Client: The surface to be covered is a patch of strands, with neighbouring loops and a helical edge, on a chromo domain-containing protein from Gamasina. The binder is a nanobody.

The target sequence is: MVSAEEKKDELRSDGEKKEKKARGFERGLEAEKILGATDAAGELMFLMKWKDSSDADVVPAKVANVKCPQVVIKYYEERLVWDSSTCGKDKK

The starting nanobody is: QVQLQESGGGLVQAGGSLRLSCTTSGLTFRIVFMSWFRQAPGEEREFVGAIDLFGGRTDYADSVKGRFTISRDNAKNTFYLQMNSLKTEDTAVYYCAALVYDPGYGGDFDHYWGQGTQVTVSS

Structure prediction before any mutation:
Amino acid sequence: MVSAEEKKDELRSDGEKKEKKARGFERGLEAEKILGATDAAGELMFLMKWKDSSDADVVPAKVANVKCPQVVIKYYEERLVWDSSTCGKDKK
Amino acid sequence: QVQLQESGGGLVQAGGSLRLSCTTSGLTFRIVFMSWFRQAPGEEREFVGAIDLFGGRTDYADSVKGRFTISRDNAKNTFYLQMNSLKTEDTAVYYCAALVYDPGYGGDFDHYWGQGTQVTVSS
């Protein structure tokens, strides 16, 4: 049972937080699209936009690859860069 | 523990340019992404673009790609949104957001949001 004061010190509260808040796929929402990717935490992570939510949060790519593979595939397809002449067919 | 403040909004004519700033302070080393979002009255908040703070990769919404550019100035702890070729549909309150990694509580991520800056594009 969380105390009435836990809300007041949310940022630096004790390490015994219980069920603080769901994040990522724990929110039970359907993934809509990936907004970006980072490896800042030592592994590939995606910034995920969720359907029916105006918020986004980050999930590990390894989890997203399993839970929403079509969303991940679409993200990579949109960023596919051909190493031979896609850019070199040029307009200059 | 991370504070964000947007600035640089205002009134601008269609076709014009404007540069927004987002100054960060506090425990900025925990920030993983910096993002820009916008919200027009009566609409849901819309993603505009993001930058990965370690790899420097940027991603943009299709509606702004080619017109908007995110950049940063590490010496000033400031991120910029350069908006060119502005259209009336770009009128919105623009928010910067930081996605912060919190290792002390199960390794979760939280968003911090600025207060927003109004951009109004007139025809």
């Amino acid at each position: 049972m969380v105390s009435a004061e836990e809300k007041k010190d949310e940022l630096r509260s004790d390490g015994e937080k219980k069920e603080k808040k769901a994040r990522g796929f724990e929110r039970g929402l359907e993934a809509e699209k990936i907004l970006g990717a980072t490896d800042a935490a030592g592994e590939l992570m995606f910034l995920m936009k969720w359907k029916d939510s105006s918020d986004a949060d980050v999930v590990p790519a390894k989890v997203a690859n399993v839970k929403c593979p079509q969303v991940v595939i679409k993200y990579y397809e949109e960023r596919l860069v051909w190493d031979s002449s896609t850019c070199g067919k040029d307009k200059k | 523990q991370v504070q964000l403040q947007e600035s640089g909004g205002g009134l601008v004519q269609a076709g014009g340019s404007l540069r927004l700033s987002c100054t960060t302070s506090g425990l900025t080393f925990r920030i993983v992404f910096m993002s820009w979002f916008r919200q027009a009255p009566g609409e849901e908040r819309e993603f505009v673009g993001a930058i990965d703070l370690f790899g420097g990769r940027t991603d943009y919404a299709d509606s702004v790609k080619g017109r908007f550019t995110i950049s940063r100035d590490n010496a000033k702890n400031t991120f910029y949104l350069q908006m060119n070729s502005l259209k009336t549909e770009d009128t919105a309150v623009y928010y910067c957001a930081a996605l912060v990694y919190d290792p002390g509580y199960g390794g979760d991520f939280d968003h911090y949001w600025g207060q927003g800056t109004q951009v109004t594009v007139s025809s």

Consultant: Every structure and outcome here is a prediction, with no binding measurement behind it. Numbering runs sequentially along each chain, without an antibody scheme. The starting design, our first lead, has no reliable pose on the target.

Client: What do Tyr105→Trp and Asp110→Gly do in CDR3?

Consultant: Predicted binding stays about the same. Enlarging a ring and removing a charge leaves the pose unresolved, so the starting design remains the current lead.

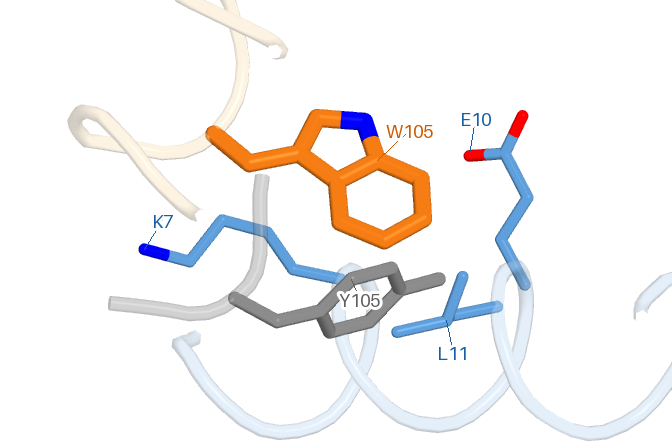
Tyr105→Trp with target Lys7, Glu10 and Leu11, the old binder overlaid on the new pose (old side chain gray, new orange, target blue). In every panel, a dashed line is a polar contact in that particular model; the text counts only contacts that most of the models share.

Client: And Phe33→Arg in CDR1, Asp52→Leu in CDR2 and Asp108→Asn in CDR3?

Consultant: That variant is a poorer predicted binder. All three edits make the nanobody more positive, but without a trustworthy pose, contacts cannot explain the decline.

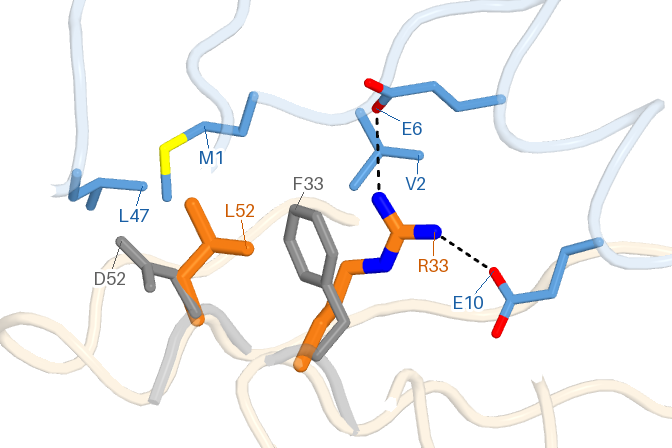
Phe33→Arg and Asp52→Leu, overlaid on the new pose, with target Glu6, Glu10 and Leu47.

Client: How about Phe33→His and Asp52→Val, with Tyr112→Ser in CDR3?

Consultant: Again we get a poorer predicted binder. Two aromatic residues become more polar and an acid turns hydrophobic, but the placement is too uncertain to suggest a cause.

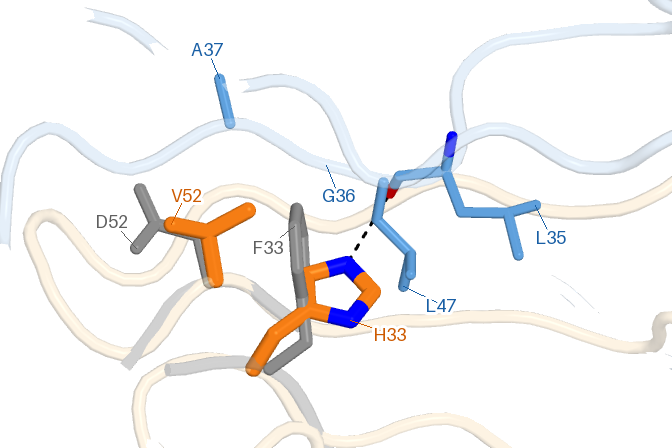
Phe33→His and Asp52→Val, overlaid on the new pose, with target Leu35, Gly36, Ala37 and Leu47.

Client: What comes of Asp52→Glu and Phe54→Arg in CDR2?

Consultant: They make a better predicted binder, which becomes the current lead. A credible pose emerges: Glu52 rests against target Gly36 and hydrogen-bonds to the backbone of target Ala37, while Arg54 forms a salt bridge with target Asp39. Longer reach and a complementary charge may both help, though neither edit is tested alone.

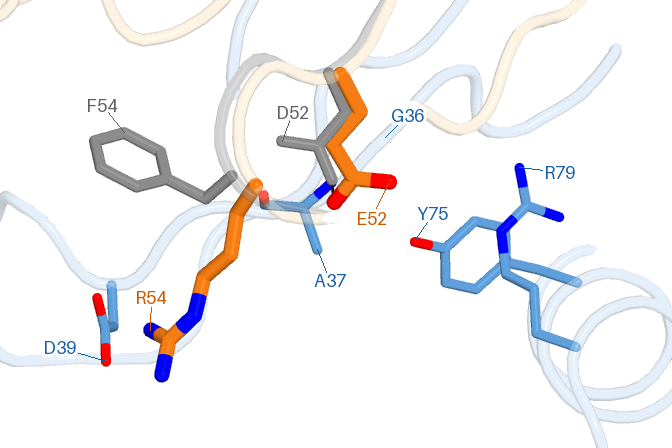
Asp52→Glu and Phe54→Arg, overlaid on the new pose, with target Gly36, Ala37 and Asp39.

Client: What about Phe33→His by itself?

Consultant: Predicted binding is little changed, and Phe33 stays. Its ring lies against target Leu35, Gly36 and Leu47. Histidine keeps both leucine contacts and hydrogen-bonds to the Leu35 backbone, while binder Glu52 loses its backbone bond. Either flat ring seems to fit this lead.

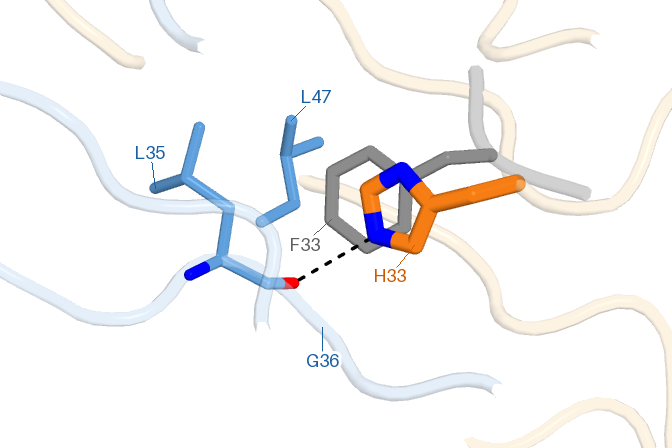
Phe33→His with target Leu35, Gly36 and Leu47.

Client: And Glu52→Asp with Arg57→Phe, both in CDR2?

Consultant: The variant is a comparable predicted binder and is not kept. The shorter acid loses the bond to target Ala37. Phenylalanine contacts target Arg79 and Val81, removing a positive charge beside Arg79 but also a backbone bond to target Glu78. Gains and losses may cancel.

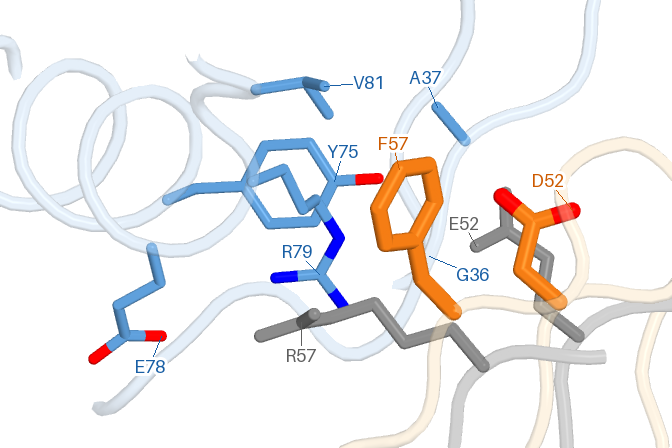
Glu52→Asp and Arg57→Phe with target Ala37, Glu78, Arg79 and Val81.

Client: What happens with Asp108→Tyr?

Consultant: It leaves predicted binding roughly level, so the current lead stands. The salt bridge to target Arg23 disappears and tyrosine finds no lasting partner, suggesting that this bridge is dispensable.

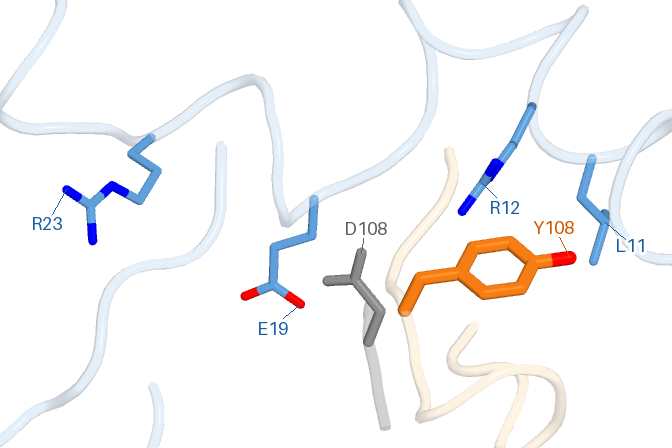
Asp108→Tyr with target Arg12, Glu19 and Arg23.

Client: How does Phe33→Glu fare alongside Asp59→Asn in CDR2?

Consultant: This is a far poorer predicted binder, with no dependable pose. In the current lead, Phe33 covers target leucines and Asp59 pairs with target Lys33. Burying an acid among leucines is probably costly, though neutralising Asp59 may contribute.

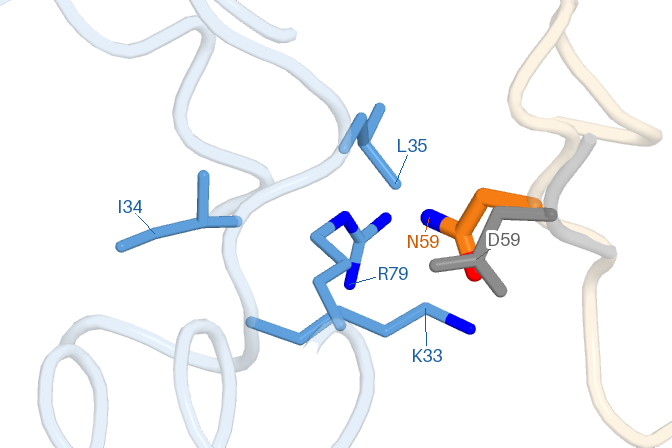
Asp59→Asn, overlaid on the earlier pose, with target Lys33, Leu35 and Arg79.

Client: What does His111→Trp do in CDR3?

Consultant: It gives a better predicted binder and is carried forward. Histidine only grazes target Ala56, whereas tryptophan hydrogen-bonds to that residue's backbone and leans on target Leu47. The larger indole apparently suits a spot offering both hydrophobic surface and a backbone partner.

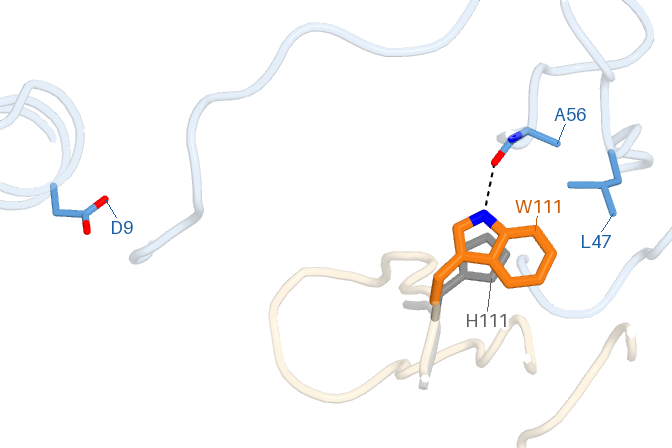
His111→Trp with target Leu47 and Ala56.

Client: And Phe33→Glu with Tyr101→Phe in CDR3?

Consultant: The result is a much poorer predicted binder whose pose is uncertain. In the current lead, Phe33 lies along target Gly36 to Thr38 and Leu47, and Tyr101 against target Ala40 and Ala41. Both variants with Glu33 lose their pose, which makes it the likelier cause without isolating it.

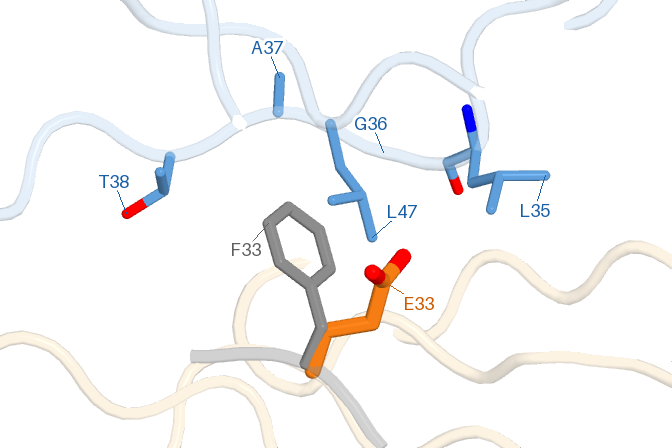
Phe33→Glu, overlaid on the earlier pose, with target Gly36, Ala37, Thr38 and Leu47.

Client: What about Arg57→Phe with the CDR3 edits Leu99→Tyr and Asp108→Glu?

Consultant: Together they yield a better predicted binder, and all three enter the current lead. Leu99 scarcely reaches target Leu47 and Val58; tyrosine presses against both and hydrogen-bonds to the Val58 backbone. Phe57 removes a like charge near target Arg79 but makes little contact, and Glu108 only brushes target Arg23. The pose shifts, bringing binder Glu52 onto target Thr38. Tyr99 plausibly helps, but the credit belongs to the set.

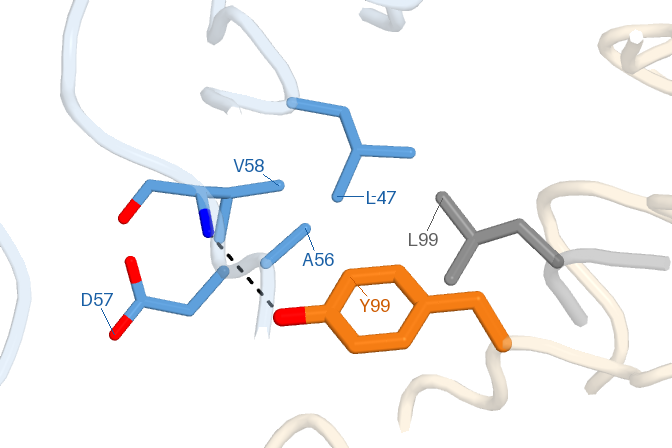
Leu99→Tyr with target Leu47, Ala56, Asp57 and Val58.

Client: How do Thr58→Tyr in CDR2 and Tyr105→Phe fare?

Consultant: A poorer predicted binder results. Thr58's backbone hydrogen bond to target Arg79 goes, as does binder Asp62's salt bridge to target Lys33. Neither ring at 105 holds a stable contact, so the added bulk at 58 may be responsible.

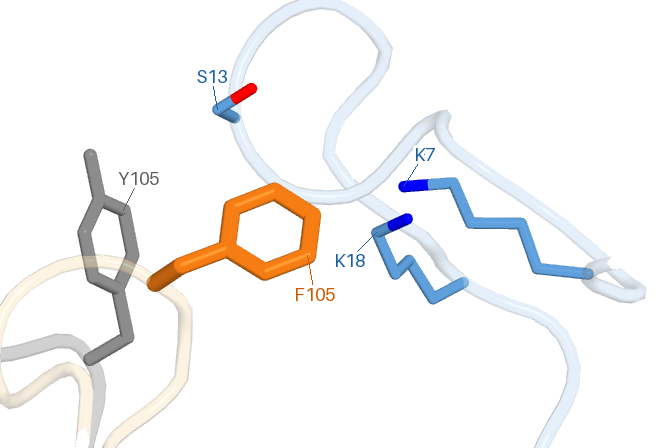
Tyr105→Phe, overlaid on the new pose, with target Lys7, Ser13 and Lys18.

Client: And Glu52→Lys, Thr58→Trp and Asp59→Leu?

Consultant: That is a far poorer predicted binder. Lys52 loses the hydrogen bond to target Thr38, and Trp58 the one to target Arg79. Leu59 still touches target Leu35 but cannot replace the acid's bonds to target Tyr75 and Arg79. Binder Arg54 also parts from target Asp39, so CDR2's polar network seems to unravel.

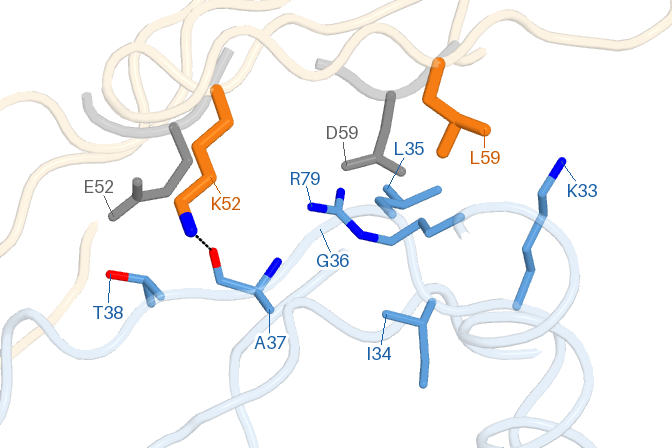
Asp59→Leu and Glu52→Lys with target Leu35, Ala37, Thr38 and Arg79.

Client: What do Gly55→Arg and Thr58→Glu do in CDR2?

Consultant: The variant is a better predicted binder and takes over as the current lead. Where glycine has no steady partner, Arg55 joins Arg54 in pairing with target Asp39. Glu58 gives up the backbone bond to target Arg79. The new salt bridge may outweigh that loss, although the edits arrive together.

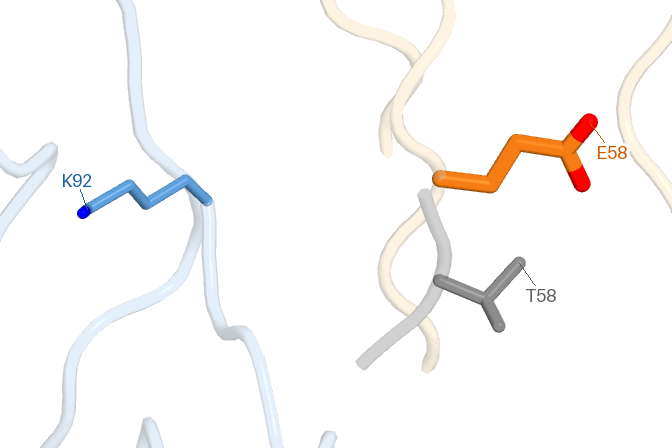
Thr58→Glu with target Lys92.

Client: How about Glu52→Tyr alone?

Consultant: It makes a much poorer predicted binder. Glutamate hydrogen-bonds to target Thr38, despite sitting near the acidic target Asp39; with tyrosine, no reliable pose remains. The ring is probably too bulky here.

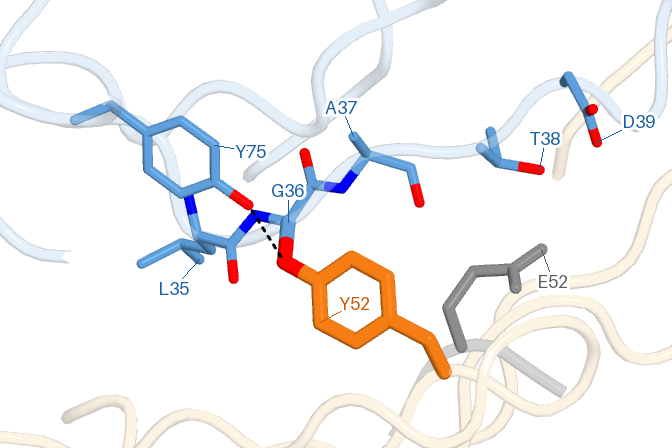
Glu52→Tyr with target Gly36, Ala37, Thr38 and Asp39.

Client: And Asp59→Glu, Tyr99→Arg and Glu108→Arg?

Consultant: These produce a far poorer predicted binder, in a shifted pose. Glu59 keeps the salt bridge to target Arg79 but not the hydrogen bond to target Tyr75. Arg99 loses contact with target Leu47 and moves its backbone bond from target Val58 to Ala56. Arg108 breaks the current lead's salt bridge to target Arg23. Lost hydrophobic packing is one plausible cause among several.

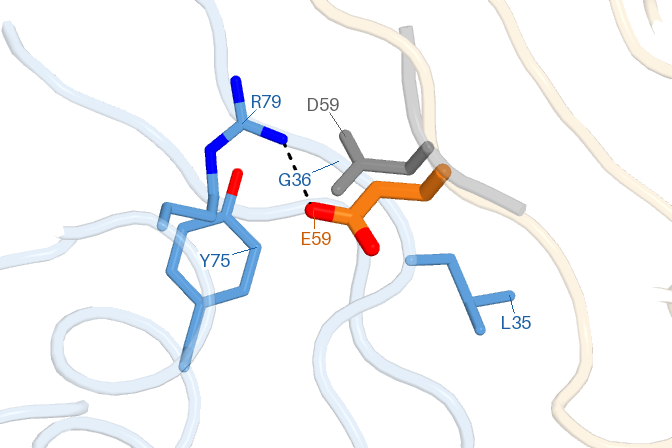
Asp59→Glu with target Leu35, Tyr75 and Arg79.

Client: What about Val32→Glu in CDR1 with Tyr99→Ile?

Consultant: This too is a much poorer predicted binder. Glu32 keeps valine's contacts with target Thr38 and Ala40 and gains a hydrogen bond to Thr38, while binder Glu52 loses its own as the pose moves. Ile99 hardly reaches target Leu47 and Val58, like the earlier leucine, suggesting that tyrosine's length and hydroxyl matter.

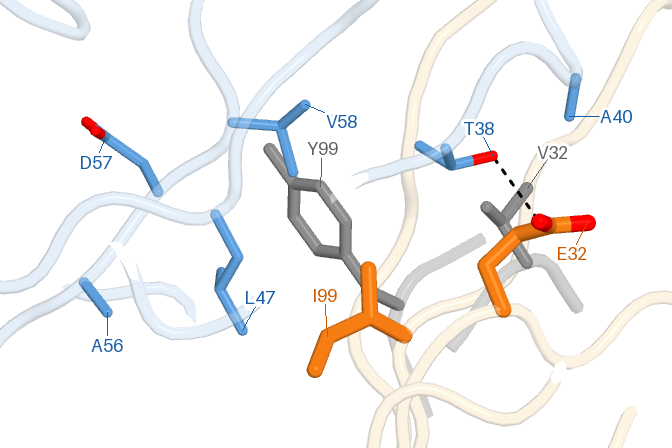
Val32→Glu and Tyr99→Ile with target Thr38, Ala40, Leu47 and Val58.

Client: Which design comes out best overall?

Consultant: The current lead, a far better predicted binder than the start, with a confidently modelled interface. It carries Asp52→Glu, Phe54→Arg, Gly55→Arg, Arg57→Phe, Thr58→Glu, Leu99→Tyr, Asp108→Glu and His111→Trp.

Its sequence is: QVQLQESGGGLVQAGGSLRLSCTTSGLTFRIVFMSWFRQAPGEEREFVGAIELRRGFEDYADSVKGRFTISRDNAKNTFYLQMNSLKTEDTAVYYCAAYVYDPGYGGEFDWYWGQGTQVTVSS

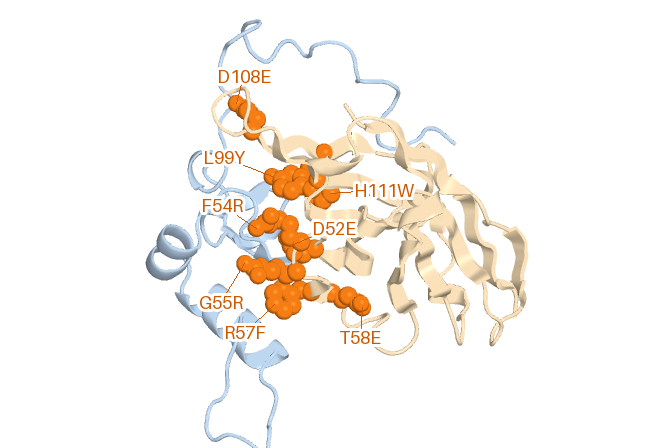
The final complex, target pale blue and binder pale orange, with side chains that differ from the start as orange spheres.

Client: So what does this target want from a binder?

Consultant: The predictions favor aromatic rings over its hydrophobic strands. Binder Phe33, Tyr99 and Trp111 surround target Leu47, and the latter two also hydrogen-bond to the target backbone. Binder Val32, Phe47, Tyr101 and Phe109 extend the packing. Only Trp111's benefit is shown by a single edit.

Around that core, they favor matched polar partners: binder arginines at 54 and 55 for target Asp39, Glu52 for target Thr38, and Asp59 for target Tyr75 and Arg79. The acid at binder position 108 appears less important.

They disfavor tyrosine at binder position 52. Less certainly, because those edits come in combinations, they also argue against a charge at 33, lysine at 52, losing the acid at 59, and an aliphatic or positive side chain at 99.